The target is a DUF4314 domain-containing protein from an Actinomycetes bacterium: MRDEALGNQESSPIPSKGDRIELLSPQTGVRIRGTVFYSDHIQILVKWDSGRSQSLKPAVDRYRIIE

The starting binder is an antibody Fv: VH: QVQLVQSGAEVKKPGASVKVSCKASGYTSTDPLMNWVRQAPGQGLEWMGLIFPPSGITNYAQKLQGRVTMTTDTSTSTAYMELRSLRSDDTAVYYCARHELKTRKDYWGQGTLVTVSS VL: DIQMTQSPSSLSASVGDRVTITCKASQNISDTLGWYQQKPGKAPKRLIYSASTLDSGVPSRFSGSGSGTEFTLTISNLQPEDFATYYCQQTLITPFTFGQGTKLEIK

The site spans strands carrying target F37, Y38, K47 and R52 to S55, and loops carrying K17, D40, I42, Q43 and K57. Binder residues are marked HC (heavy chain) or LC (light chain) and numbered sequentially along each chain. All structures and changes in binding here come from computation, not experiment.

What happens with LC I93E and LC T94E in CDR-L3?

Predicted affinity decreases. LC I93 rests against target R52 and Q54, while LC T94 hydrogen-bonds to R52 and S53, largely through its backbone. The mutant cannot be placed reliably, but two glutamates may be costly to strip of water, even beside an arginine.

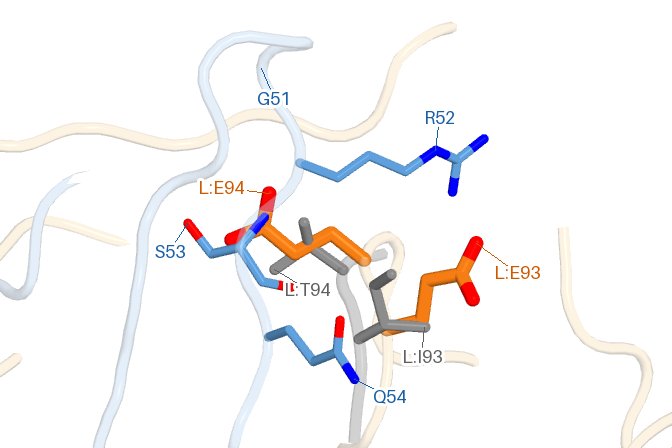
LC I93E and T94E laid onto the earlier pose near target G51 to Q54, with old side chains gray, new ones orange and target residues blue. Each close-up shows one of several predicted models, with close polar atoms joined by dashes; some don't hold up in repeat predictions, and the text doesn't count them.

How does HC I57T in CDR-H2 fare?

It is predicted to be helpful, and becomes the best design so far. Threonine lies against target F37 and K47 just as isoleucine does, so the contacts do not explain the gain. A smaller, more polar side chain may suit the lysine's surroundings.

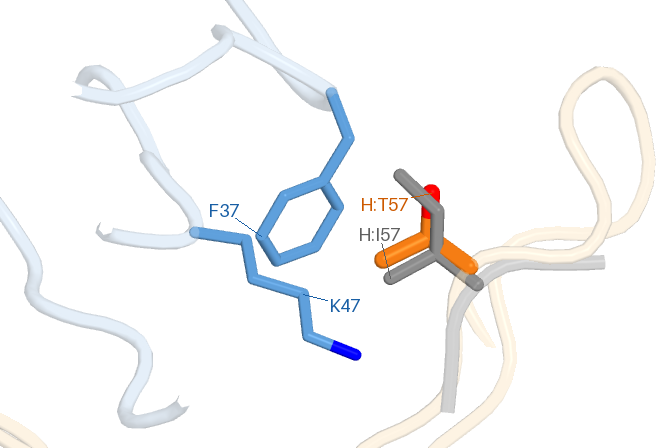
HC I57T beside target F37 and K47.

What does LC I93Y do?

It is predicted to be harmless but no improvement, and is not kept. Tyrosine trades contact with target R52 for packing and a hydrogen bond with Q54. Elsewhere, HC F52 reaches target Y38 and HC L33 leaves F37, so gains and losses may cancel.

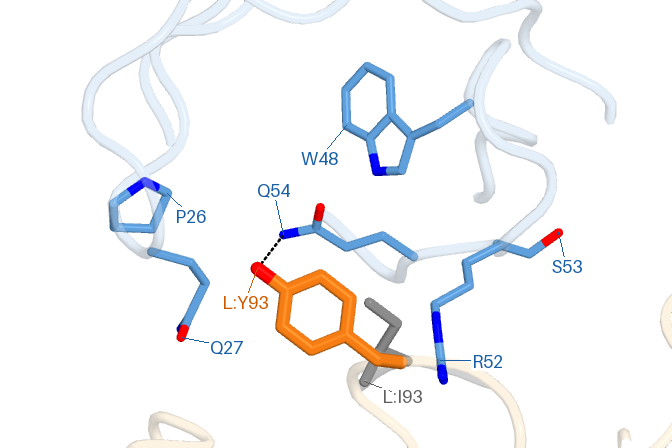
LC I93Y near target R52, S53 and Q54.

What follows from pairing HC D31G in CDR-H1 with HC L101A in CDR-H3?

The pair is expected to hurt. HC D31 forms a salt bridge with target K17 and touches Y38, while HC L101 meets I42 and Q43. No dependable pose emerges, though trimming both side chains probably sacrifices these contacts.

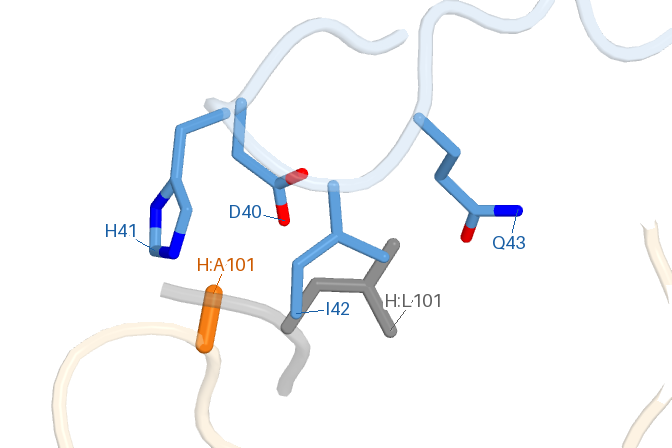
HC L101A beside target D40 to Q43.

How does HC T57W affect binding?

Predicted affinity decreases sharply, and the mutant's placement is uncertain. Threonine fits against target F37 and K47, where a bulky indole may lack room. That reading agrees with threonine's advantage over isoleucine.

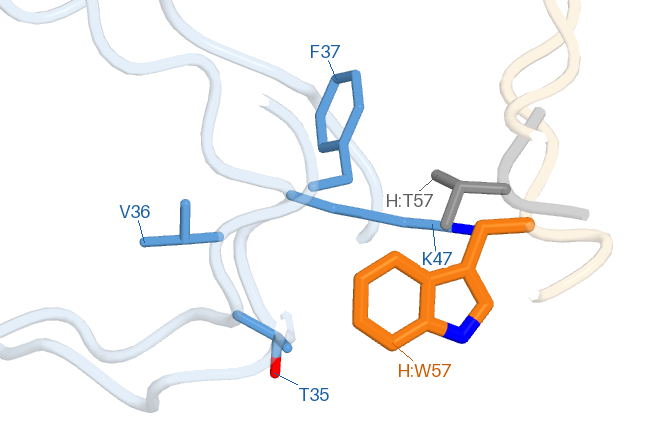
HC T57W near target F37 and K47.

What if LC D31Y in CDR-L1 is combined with LC T94P?

This is predicted to be very harmful. Tyrosine lacks the charge behind the salt bridge from LC D31 to target K57. Proline has neither the backbone NH nor the hydroxyl that LC T94 can offer target S53. Either loss could matter, and there is no trustworthy structure to consult.

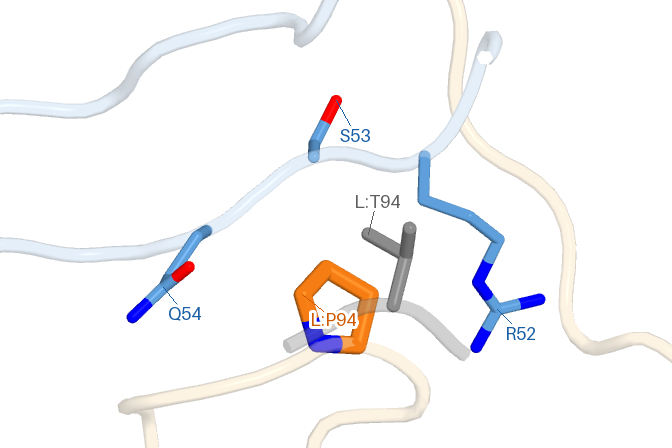
LC T94P alongside target R52, S53 and Q54.

What is the effect of HC L33V in CDR-H1 together with HC L101R?

Predicted affinity decreases, with no settled pose. HC L33 lies against target F37, which the shorter valine may not reach. HC L101 contacts target I42 and Q43, and a long, charged arginine may fit poorly there despite the nearby D40.

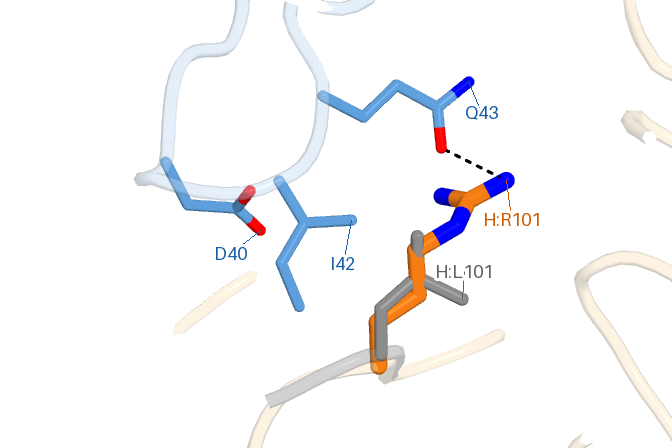
HC L101R near target D40, I42 and Q43.

How do HC F52G in CDR-H2 and HC K102P in CDR-H3 fare together?

Predicted affinity increases greatly, making this the best design so far. Glycine gives up the ring's packing against target K17 and F37, keeping only a glancing contact with F37. Proline meets target Q43, whereas lysine lay against D40. HC L101 shifts from target Q43 to Y38, and HC T103 gains hydrogen bonds to Y38 and D40. Proline may hold CDR-H3 in a favorable shape, but neither substitution is tested alone.

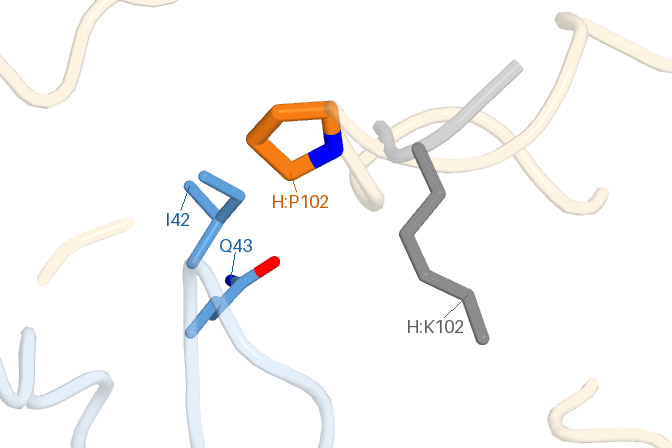
HC K102P near target I42 and Q43, with the old binder laid onto the new pose.

What comes of HC L101W with HC R104I, both in CDR-H3?

They are expected to hurt badly. Tryptophan lies against target D40, H41 and I42 instead of leucine's partner, Y38. Isoleucine grazes target I42, whereas arginine grazed Y38. Leaving Y38, or removing a positive charge near D40, may outweigh the new packing.

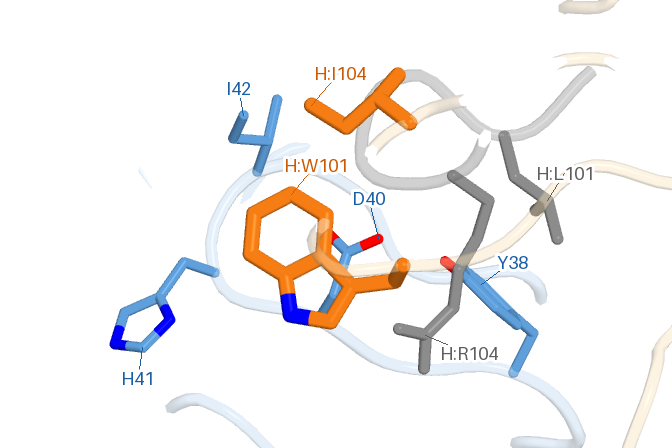
HC L101W and R104I near target Y38, D40, H41 and I42, with the old binder laid onto the new pose.

What about HC N59L in CDR-H2 with LC T94A?

Predicted affinity decreases steeply, and the complex cannot be modelled with confidence. Both original residues hydrogen-bond to target S53. Leucine and alanine side chains cannot do so, which may leave polar groups on that strand without partners.

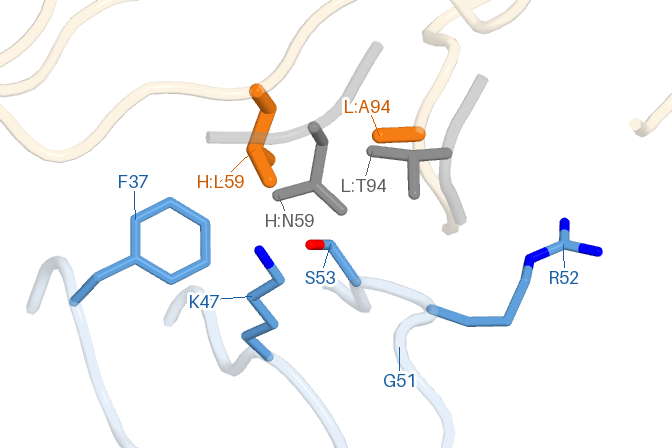
HC N59L and LC T94A near target G51, R52 and S53.

How does binding respond to HC N59Y with LC P95W?

This mutant is predicted to be very harmful and has no reliable pose. HC N59 bonds to the backbone and side chain of target S53, while LC P95 only brushes R52. Two large rings may crowd the strand, and losing proline may reshape CDR-L3.

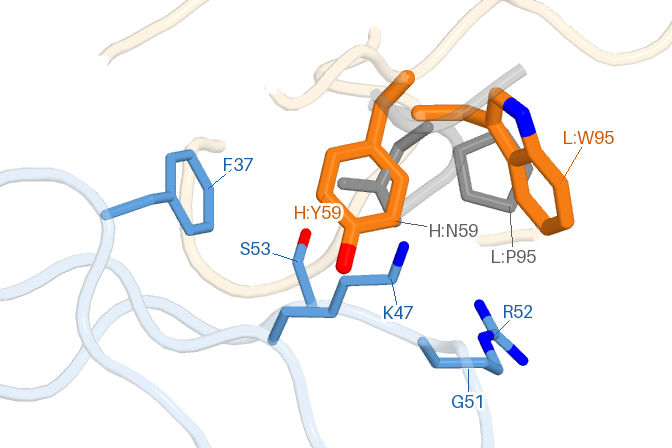
HC N59Y and LC P95W near target G51, R52 and S53.

What does LC T32L in CDR-L1 change?

Predicted affinity holds about level, so threonine stays. Leucine turns a faint contact with target S55 into packing against S55 and K57. LC T91 also gains a backbone hydrogen bond to target S55, and HC L33 reaches Y38. Why these additions bring no benefit is unclear.

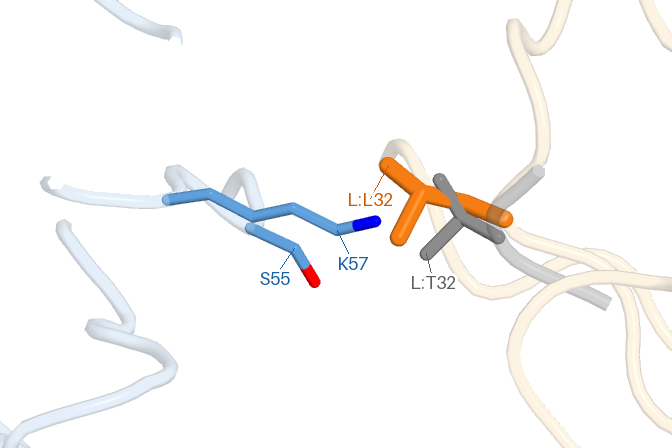
LC T32L beside target S55 and K57.

What happens when HC G52L accompanies HC R104W?

The combination is expected to hurt greatly. The original residues only skim target F37 and Y38, respectively. Larger side chains may not fit, or arginine's charge may matter, but without a credible pose the cause remains open.

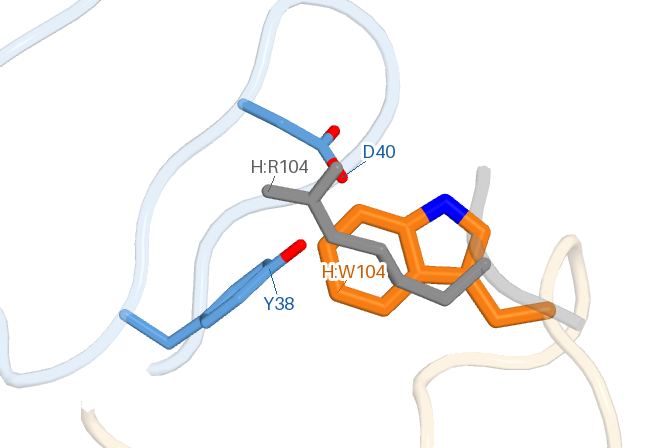
HC R104W near target Y38 and D40.

What results from HC P32Y in CDR-H1 with HC G52F?

Predicted affinity increases, and both are carried forward. The restored phenylalanine rests against target F37 and Y38, where glycine scarcely reached F37. HC position 32 has no steady target contact before or after, so any effect there is probably indirect. HC N59 gains a hydrogen bond to the target G51 backbone, and LC I93 meets Q54. Meanwhile, HC L33 and HC L50 leave target F37, and HC T103 loses its bond to Y38. Aromatic packing may contribute, though the two substitutions cannot be separated.

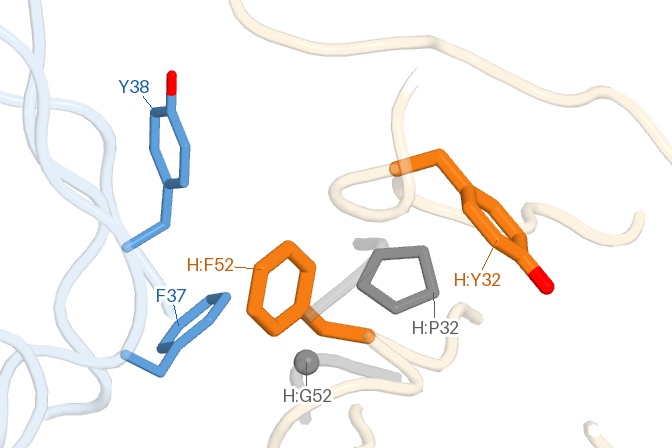
HC G52F and P32Y with target F37 and Y38.

How do HC F52W and LC L92F in CDR-L3 perform?

Together they are predicted to be harmful. Tryptophan keeps the packing against target F37 and Y38 and adds a hydrogen bond to the F37 backbone. LC F92 keeps the backbone bond with target S55 and adds contact with Q54. CDR-H3 gains packing against target I42 and Q43, but HC D31 leaves Y38. These contacts do not readily explain the decline.

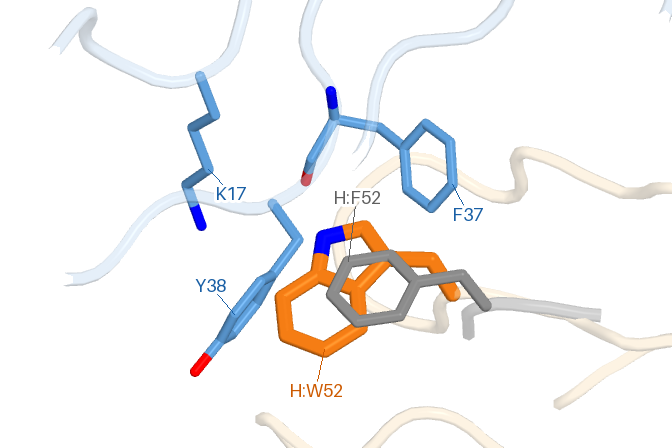
HC F52W near target K17, F37 and Y38.

The best design overall carries HC P32Y, I57T and K102P, and its predicted affinity is far above the starting binder's: VH: QVQLVQSGAEVKKPGASVKVSCKASGYTSTDYLMNWVRQAPGQGLEWMGLIFPPSGTTNYAQKLQGRVTMTTDTSTSTAYMELRSLRSDDTAVYYCARHELPTRKDYWGQGTLVTVSS VL: DIQMTQSPSSLSASVGDRVTITCKASQNISDTLGWYQQKPGKAPKRLIYSASTLDSGVPSRFSGSGSGTEFTLTISNLQPEDFATYYCQQTLITPFTFGQGTKLEIK

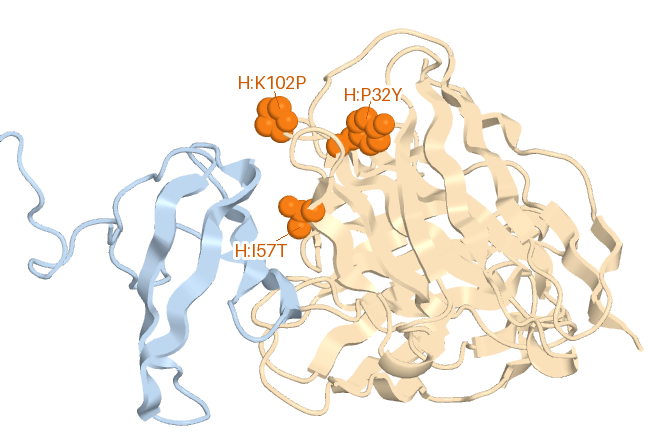
The final complex, with the target pale blue, the binder pale orange and side chains that differ from the start as orange spheres.

The predictions favor a binder that hydrogen-bonds along target G51 to S55, using the amide of HC N59, the hydroxyl and backbone of LC T94, and the backbone of LC L92. They favor covering target F37 and Y38 with aromatic HC F52, aliphatic HC L101 and small HC T57. Acidic HC D31, LC D1 and LC D31 pair with target K17, R52 and K57, respectively. HC P102 and HC Y32 may help shape their loops, although each is supported only as part of a pair.

The predictions argue against bulk at HC 57. With less certainty, because the substitutions come in pairs, they also discourage replacing HC N59, HC L101, HC R104 or LC T94. Larger side chains that merely add contacts bring no assured gain in predicted affinity.